Designing a minibinder for a HEPN domain-containing protein

The target is a HEPN domain-containing protein from Eubacteriales.

Target sequence: MQKEINYYTFADNDYEFLKINMKEGRVFNAMTSIAQNVCEGFLKHLIDCYCTDIDCTAALKTHSLKRMIRFLNDNLTDFEIDKTKVILADGYYFSARCPGDESFFANEEDVKICWEAVEETKKAVDGYLEKHGGRNFL

Starting binder, 69 residues: HESPEERFERIYREMLAEFKRRGMSEDDFELMEVFRQQFQERLEKNRNDPEEQRRLLRLFRNLLRILLD

Here is the predicted structure of the unmutated complex.
């Protein structure tokens, strides 16, 4: 029996990875980059499912959580998210991907901020899915 | 040379000037102000940790660059 493959189910798979590592008190650079990517996947699921009658190509190609949230706020009624909490995770996009002048190692506060962004994003997306008859895979 | 607080204010001032040149929305301006306040508090909390202050300045700059996009 194969799990359905979409933005939500891929994000949710990595969400479980983050949840286990947070529960065990782990601090890894990968947790910040995965957290940003998990937020991205949950938001893109809503874009992919509920914005099909408009051009969403740019929104599906971006890695900017700010742009995805802006797109969702502009195009979905009653979508609610604490965007300042979530957009903080965008700050870790560069630091976790490639070594460079703006790179650094993540610490405890970094992974906590990123985890809180994931929790807020999942809560907002799951809440929208529940209100609008979408599929909840948890 | 430049203190971490002076560098923070310079980064903000330079990014604010760039946002104004690009005609930033009120929404983007509000985000920038919220993040300025958050990072100012984090820098003050960590005033005795130079390594953490360097980290926070890099993170702040990265975040503001993403807001420009």
């Amino acid at each position: 029996m194969q799990k359905e493959i979409n933005y939500y189910t891929f994000a949710d798979n990595d969400y479980e990875f983050l949840k286990i590592n947070m529960k065990e008190g782990r601090v890894f650079n990968a947790m910040t980059s995965i957290a940003q990517n998990v937020c991205e996947g949950f938001l893109k699921h809503l874009i992919d499912c509920y914005c099909t009658d408009i051009d969403c190509t740019a929104a599906l190609k971006t890695h900017s959580l700010k742009r995805m949230i802006r797109f969702l706020n502009d195009n979905l009624t009653d979508f609610e998210i604490d965007k300042t909490k979530v957009i903080l995770a965008d700050g870790y996009y560069f630091s976790a991907r490639c070594p460079g002048d703006e790179s650094f190692f993540a610490n405890e506060e970094d992974v906590k901020i990123c985890w809180e962004a994931v929790e807020e994003t999942k809560k907002a997306v799951d809440g929208y899915l529940e209100k609008h008859g979408g599929r909840n895979f948890l | 040379h430049e203190s971490p607080e002076e560098r923070f204010e310079r980064i903000y001032r330079e990014m604010l000037a760039e946002f104004k040149r690009r005609g930033m929305s009120e929404d983007d301006f509000e985000l920038m102000e919220v993040f300025r306040q958050q990072f100012q508090e984090r820098l003050e909390k960590n005033r005795n940790d130079p390594e953490e202050q360097r980290r926070l300045l890099r993170l702040f700059r990265n975040l503001l660059r993403i807001l420009l996009d």

All structures and binding outcomes here are computed from modeled complexes, not measured.

The first variant is Arg58Ile, in the binder's third helix. Arg58 lies against target Phe104 and hydrogen-bonds to the backbone of target Ser103. With Arg58Ile in place, predicted binding is stronger than for the starting binder. Isoleucine packs against target Glu102 and Phe104, suggesting that a compact nonpolar group suits this spot. This becomes the working design.

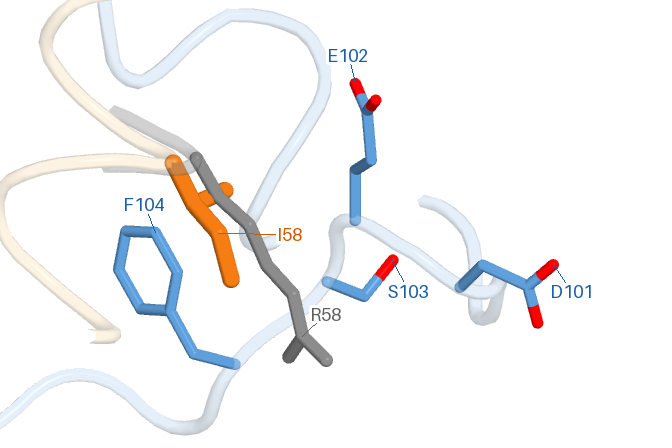
Arg58Ile near target Glu102, Ser103 and Phe104, with the old side chain gray, the new one orange and target residues blue. Each close-up shows one of several predicted models, with close polar atoms joined by dashes; the discussion ignores those that don't recur across predictions.

Next comes Leu31Trp + Val34Ser + Arg65Tyr. In the second helix, Leu31 touches target Lys66, Lys83 and Ile87, and Val34 touches Thr84; in the third, Arg65 pairs with target Glu102. The predicted advantage goes to the working design. Tryptophan keeps leucine's partners, but serine only grazes Thr84 and tyrosine finds no lasting partner. Either loss could be responsible.

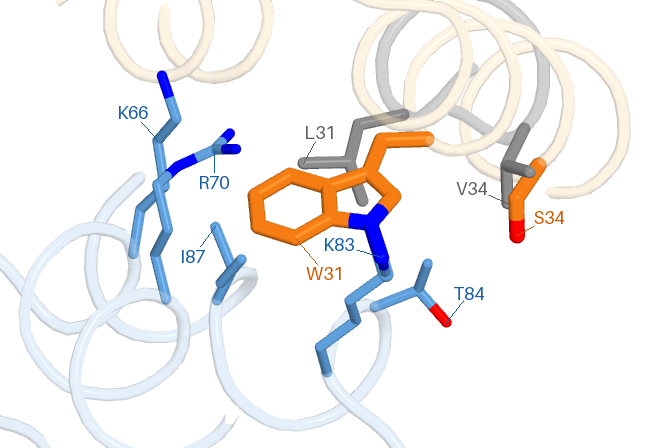
Leu31Trp and Val34Ser near target Lys66, Lys83, Thr84 and Ile87.

In Arg42Met + Arg55Phe + Asn62Thr, Arg42 and Asn62 start out only brushing the target, while Arg55 contacts target Phe104, Phe105 and Asn107 and pairs with Asp110. Predicted binding trails that of the working design. Phe55 packs against target Tyr92 and Phe104, and Thr62 engages Phe94 and Ser95. However, two positive charges are gone and binder Glu52 now sits near target Asp110, so repulsion may outweigh the new packing.

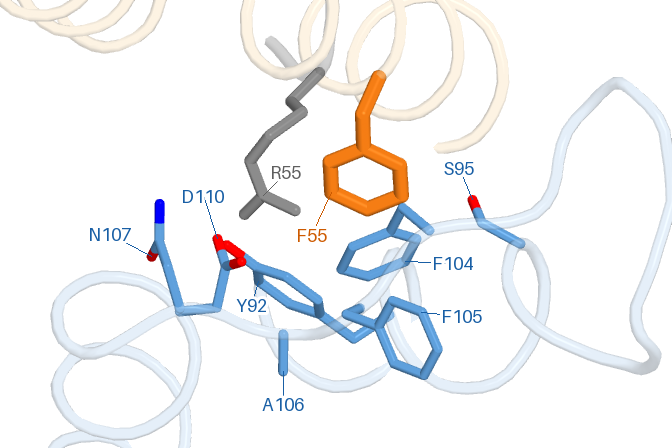
Arg55Phe near target Tyr92, Phe104 and Asp110.

Arg42His + Arg61Leu + Arg65Ser replaces one arginine that skims target Glu109 and Ile113, and two that form salt bridges with Glu102. Relative to the working design, it sharply lowers predicted affinity. The model cannot place this binder reliably, so contacts offer no explanation, though shedding three arginines near acidic residues is a plausible cause.

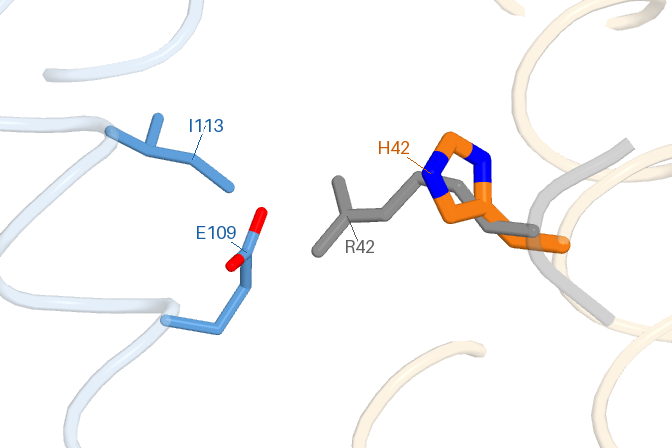
Arg42His with target Glu109 and Ile113.

Phe35Ile + Arg55Gln + Leu67Trp changes Arg55 again, along with Phe35, which covers target Thr84, Ile87 and Leu88, and Leu67, which meets target Lys66. When it is modeled, the complex is about as stable as before. Ile35 gives up Thr84 and Gln55 retains only Phe104, while Trp67 adds contacts with target Arg67, Ile87 and Asp90. Gains and losses may cancel, and the working design stays.

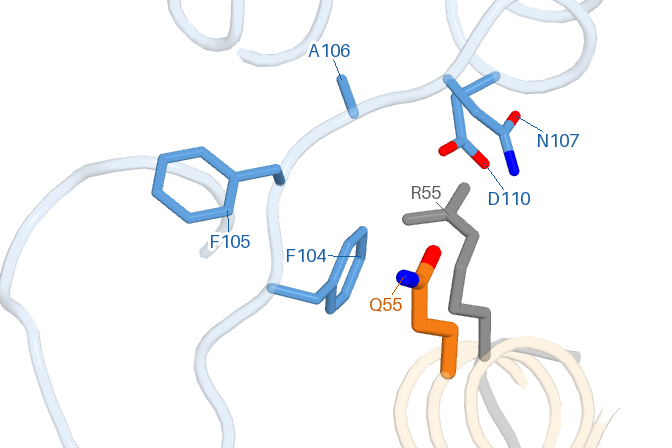
Arg55Gln near target Phe104, Asn107 and Asp110.

Leu31Trp + Leu59Phe + Arg65Pro revisits Leu31 by target Lys83 and Arg65 by Glu102, and enlarges Leu59, which rests on target Gly91, Tyr92 and Phe104. If it goes ahead, the working design is expected to be much the better binder. Phe59 adds target Leu88, but binder Phe35 loses Thr84 and Ile87. The bulkier groups may push the helices out of position, and proline both removes a salt bridge and tends to break a helix.

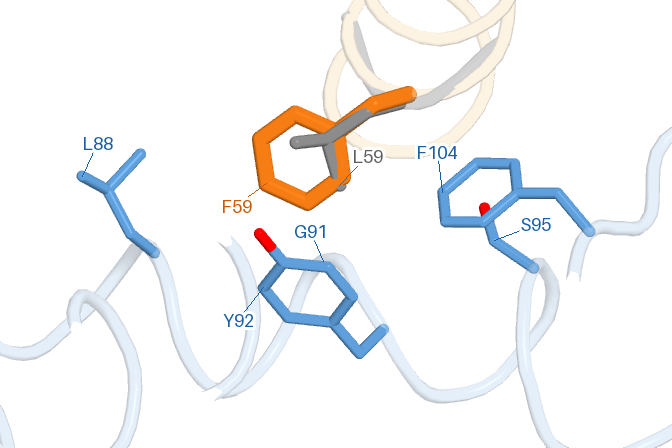
Leu59Phe near target Leu88, Gly91, Tyr92 and Phe104.

Glu51Ala + Glu52Arg + Arg55Phe alters three third-helix residues. Glu51 has no stable contact, Glu52 hydrogen-bonds to target Asn107, and Arg55 spans target Phe104 and Asp110. With these in place, predicted binding is stronger than for the working design. Arg52 keeps Asn107 and forms salt bridges with target Glu109 and Asp110, while Phe55 packs against Tyr92 and Phe104. Binder Arg42 now also engages Tyr92 and both acids. Phe55 may fare better here than earlier because arginines satisfy the neighboring charges. All three replacements are carried forward.

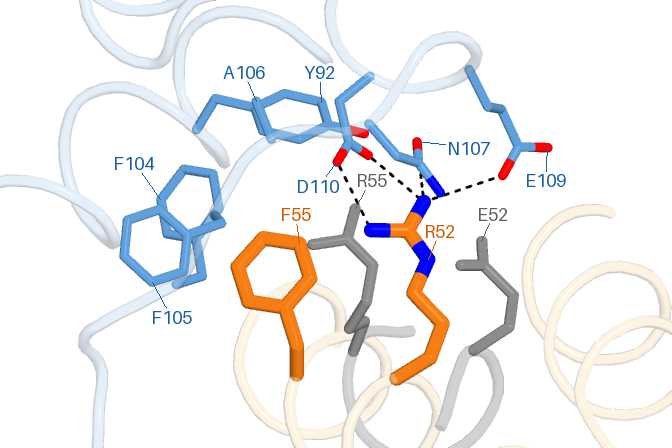
Glu52Arg and Arg55Phe near target Tyr92, Phe104, Asn107, Glu109 and Asp110.

Arg42Ile changes only the second-helix arginine that now bonds to target Tyr92, Glu109 and Asp110. The prediction favors the working design. Isoleucine makes only glancing contact with Glu109, which suggests that arginine's reach and charge matter here.

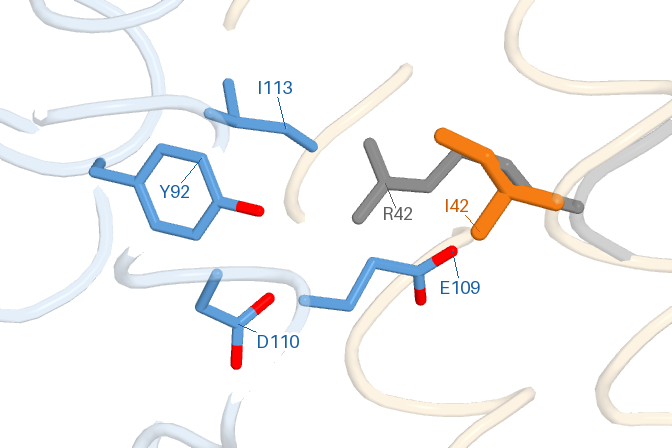
Arg42Ile near target Tyr92, Glu109 and Asp110.

Arg52Met + Phe55Leu + Asn62Ser replaces the binder's partners for target Asn107, Glu109 and Asp110, for Tyr92 and Phe104, and for Ser95, respectively. Predicted binding falls far behind that of the working design. Met52 forms no salt bridges, Leu55 no longer reaches Tyr92, and Ser62 loses the hydrogen bond. All three losses probably contribute.

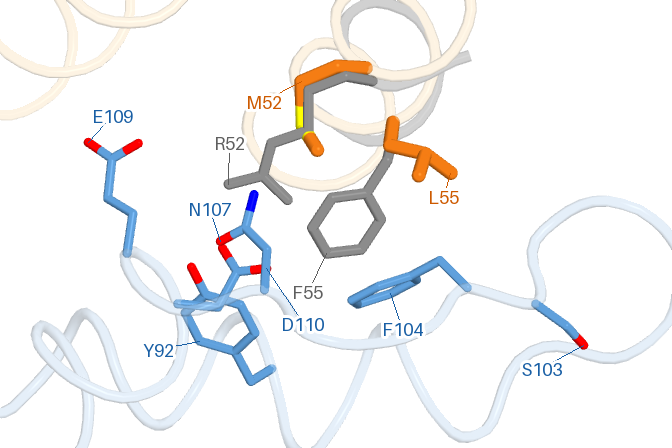
Arg52Met and Phe55Leu near target Tyr92, Phe104, Glu109 and Asp110.

In Leu31Phe + Phe35Ser + Arg52Tyr, the outgoing Leu31 touches target Lys83 and Thr84, Phe35 covers Thr84, Ile87 and Leu88, and Arg52 pairs with Glu109 and Asp110. Against the working design, predicted affinity drops steeply. Phe31 shifts to Ile87, and Ser35 scarcely reaches Leu88. Tyr52 hydrogen-bonds to target Asn107 and Asp110 but is uncharged, so both nonpolar packing and electrostatic attraction probably suffer.

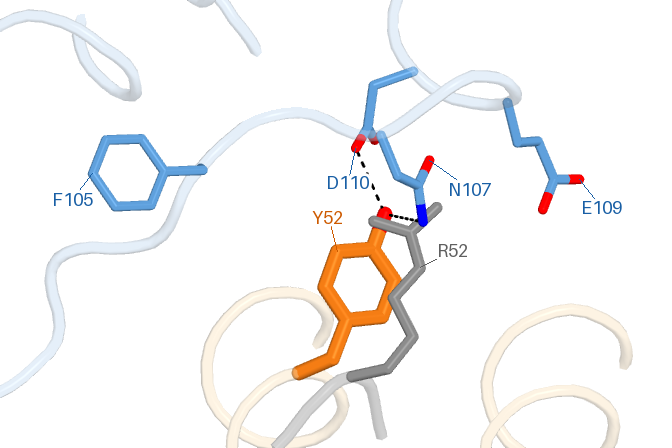
Arg52Tyr near target Asn107, Glu109 and Asp110.

Leu63Ala shortens a third-helix side chain that rests on target Ile87 and Leu88. When it is modeled, the complex is greatly destabilized. Alanine makes no lasting contact, probably leaving a gap over this hydrophobic patch.

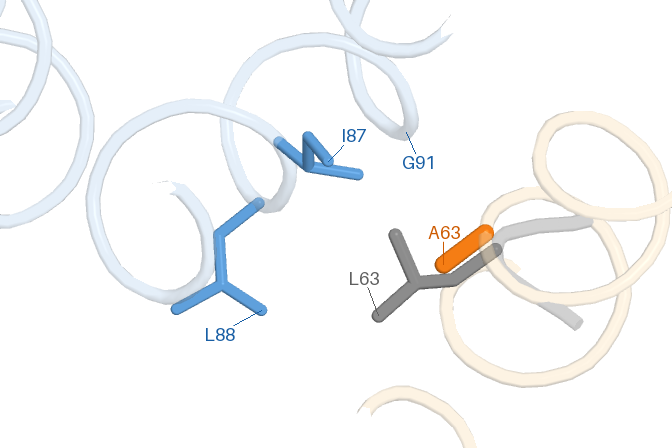
Leu63Ala near target Ile87, Leu88 and Gly91.

Phe35Met + Leu59Val + Arg61Val changes Phe35 over target Thr84, Ile87 and Leu88, Leu59 over Gly91 and Tyr92, and Arg61, which by now has no stable partner. The working design is expected to outperform it by a wide margin. Val59 keeps its contacts, but Met35 misses Ile87 and binder Leu63 loses Leu88. Looser packing on that patch is a likely reason.

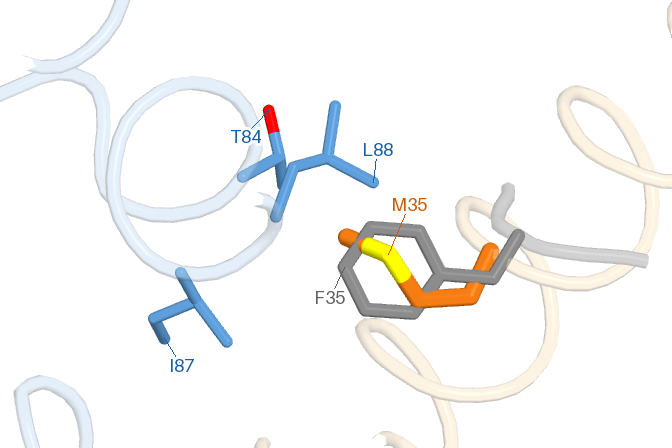
Phe35Met near target Thr84, Ile87 and Leu88.

Leu43Ile + Asn62Thr + Leu63Ile makes three modest changes. Leu43 has no steady contact, Asn62 hydrogen-bonds to target Ser95, and Leu63 rests on Ile87 and Leu88. With these in place, predicted binding is stronger than for the working design. Thr62 keeps the hydrogen bond and adds packing against target Gly91 and Phe94. Ile63 covers Leu88 and Gly91, and binder Phe39 now reaches Leu88 too. Branched side chains may fill the space that glycine leaves open, though no single replacement can be credited. All three join the working design.

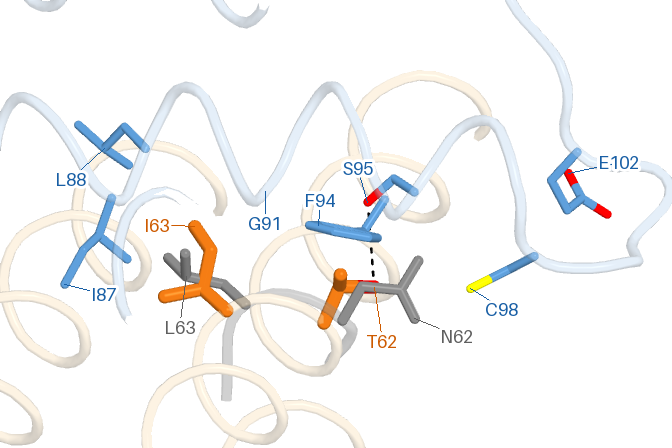
Asn62Thr and Leu63Ile near target Leu88, Gly91, Phe94 and Ser95.

Leu31His + Phe35His + Arg52Asn acts on Leu31 at target Lys83, Phe35 at Thr84, Ile87 and Leu88, and Arg52 at Asn107, Glu109 and Asp110. The working design holds a large predicted advantage. His31 keeps Lys83, but His35 loses Ile87 and Asn52 loses both salt bridges. A polar ring is probably a poor match for the hydrophobic patch, and asparagine is short and neutral.

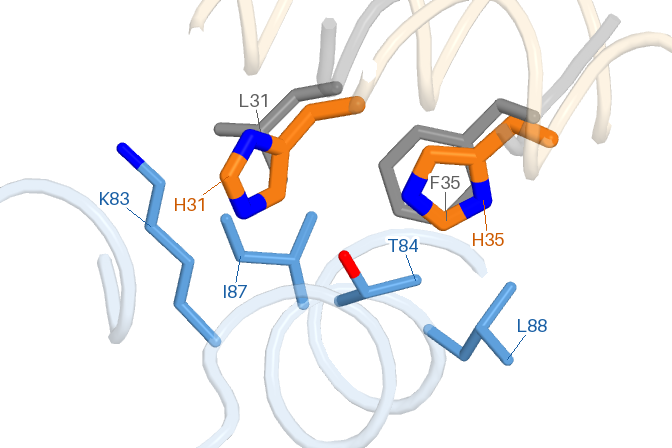
Leu31His and Phe35His near target Lys83, Thr84, Ile87 and Leu88.

Met24Val + Phe35Ala + Arg42Met changes a loop residue with no stable contact, the ring over target Ile87 and Leu88, and the arginine bonded to Tyr92, Glu109 and Asp110. Predicted binding trails the working design badly. Ala35 loses hold of the target, binder Phe39 leaves Leu88, and Met42 merely leans on Glu109. Two anchors seem to weaken together.

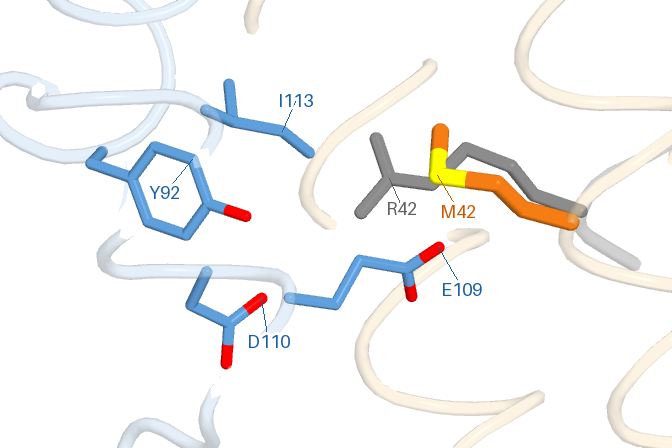
Arg42Met near target Tyr92, Glu109 and Asp110.

Arg54Asn replaces a third-helix residue that only skims target Glu102. It keeps predicted affinity about level with the working design. Asparagine finds no partner, and there was apparently little to lose. It is not adopted.

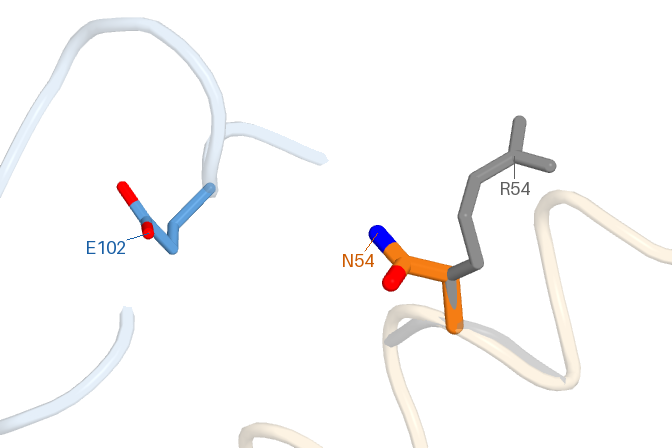
Arg54Asn near target Glu102.

Arg42Glu + Arg54Lys + Phe55Ser changes that same peripheral arginine, plus Arg42 at target Tyr92, Glu109 and Asp110, and Phe55 at Tyr92 and Phe104. When it is modeled, the complex is strongly destabilized. Glu42 puts a negative charge beside Glu109, and Ser55 retains only Phe104. Repulsion and the loss of both contacts with Tyr92 are the likely causes.

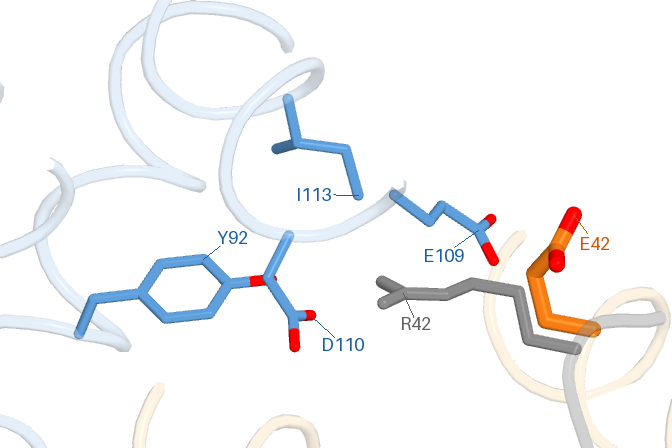
Arg42Glu near target Tyr92, Glu109 and Asp110.

Arg42Met + Arg52Gln + Leu68Ala replaces both arginines facing target Glu109 and Asp110, and a leucine with no steady contact. If it goes ahead, the working design is expected to bind far better. Gln52 hydrogen-bonds to Asp110 and Met42 brushes target Ile113, but neutral contacts appear unable to stand in for the salt bridges.

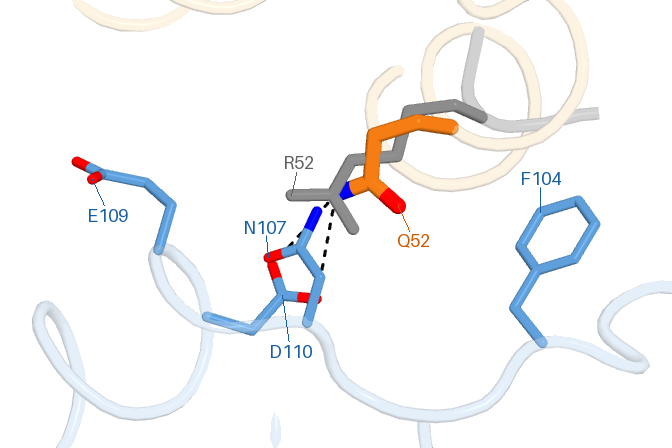
Arg52Gln near target Asn107, Glu109 and Asp110.

Leu59Ile reshapes the side chain resting on target Gly91 and Tyr92. With it in place, predicted binding is about the same as for the working design. Isoleucine keeps both contacts, so either shape seems to fit. Leu59 stays.

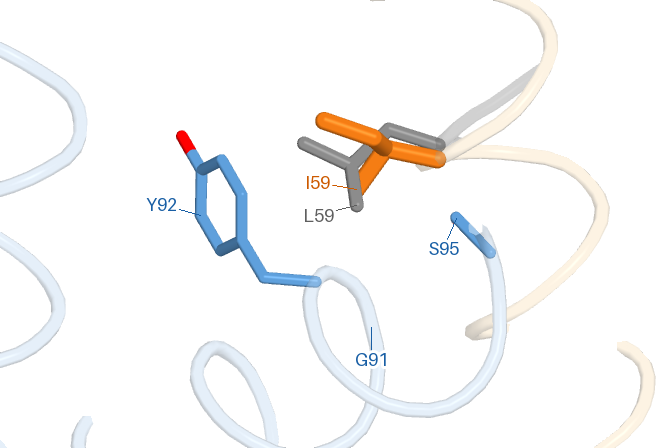
Leu59Ile near target Gly91, Tyr92 and Ser95.

The best design overall carries Leu43Ile + Glu51Ala + Glu52Arg + Arg55Phe + Arg58Ile + Asn62Thr + Leu63Ile. It has a confidently modeled interface and is predicted to bind far better than the starting binder.

Final sequence: HESPEERFERIYREMLAEFKRRGMSEDDFELMEVFRQQFQERIEKNRNDPARQRFLLILFRTILRILLD

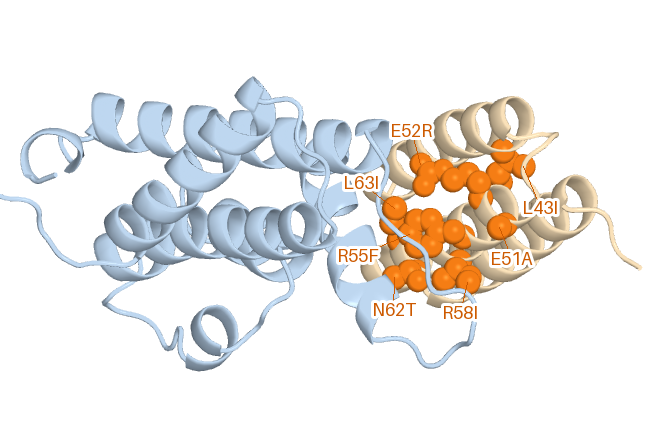
The final complex, with the target pale blue, the binder pale orange and side chains that differ from the start as orange spheres.

For this target, the predictions favor a well-filled nonpolar surface flanked by positive charge. Binder positions 35 and 63 want substantial hydrophobic side chains, here phenylalanine and isoleucine, over target Ile87, Leu88 and Gly91, with leucine or isoleucine at 59 against Gly91 and Tyr92. Isoleucine at 58 suits the spot beside target Glu102. Threonine at 62 can both pack against target Phe94 and hydrogen-bond to Ser95. Arginines at 42 and 52 meet target Glu109 and Asp110, and in their company phenylalanine at 55 fits against Tyr92 and Phe104.

The predictions disfavor small or polar residues at 35, alanine at 63, and neutral or acidic substitutes for those two arginines. Proline within the third helix is also suspect. Much of this evidence comes from combined replacements, and the clearest single-position lessons are isoleucine at 58, arginine at 42 and enough bulk at 63.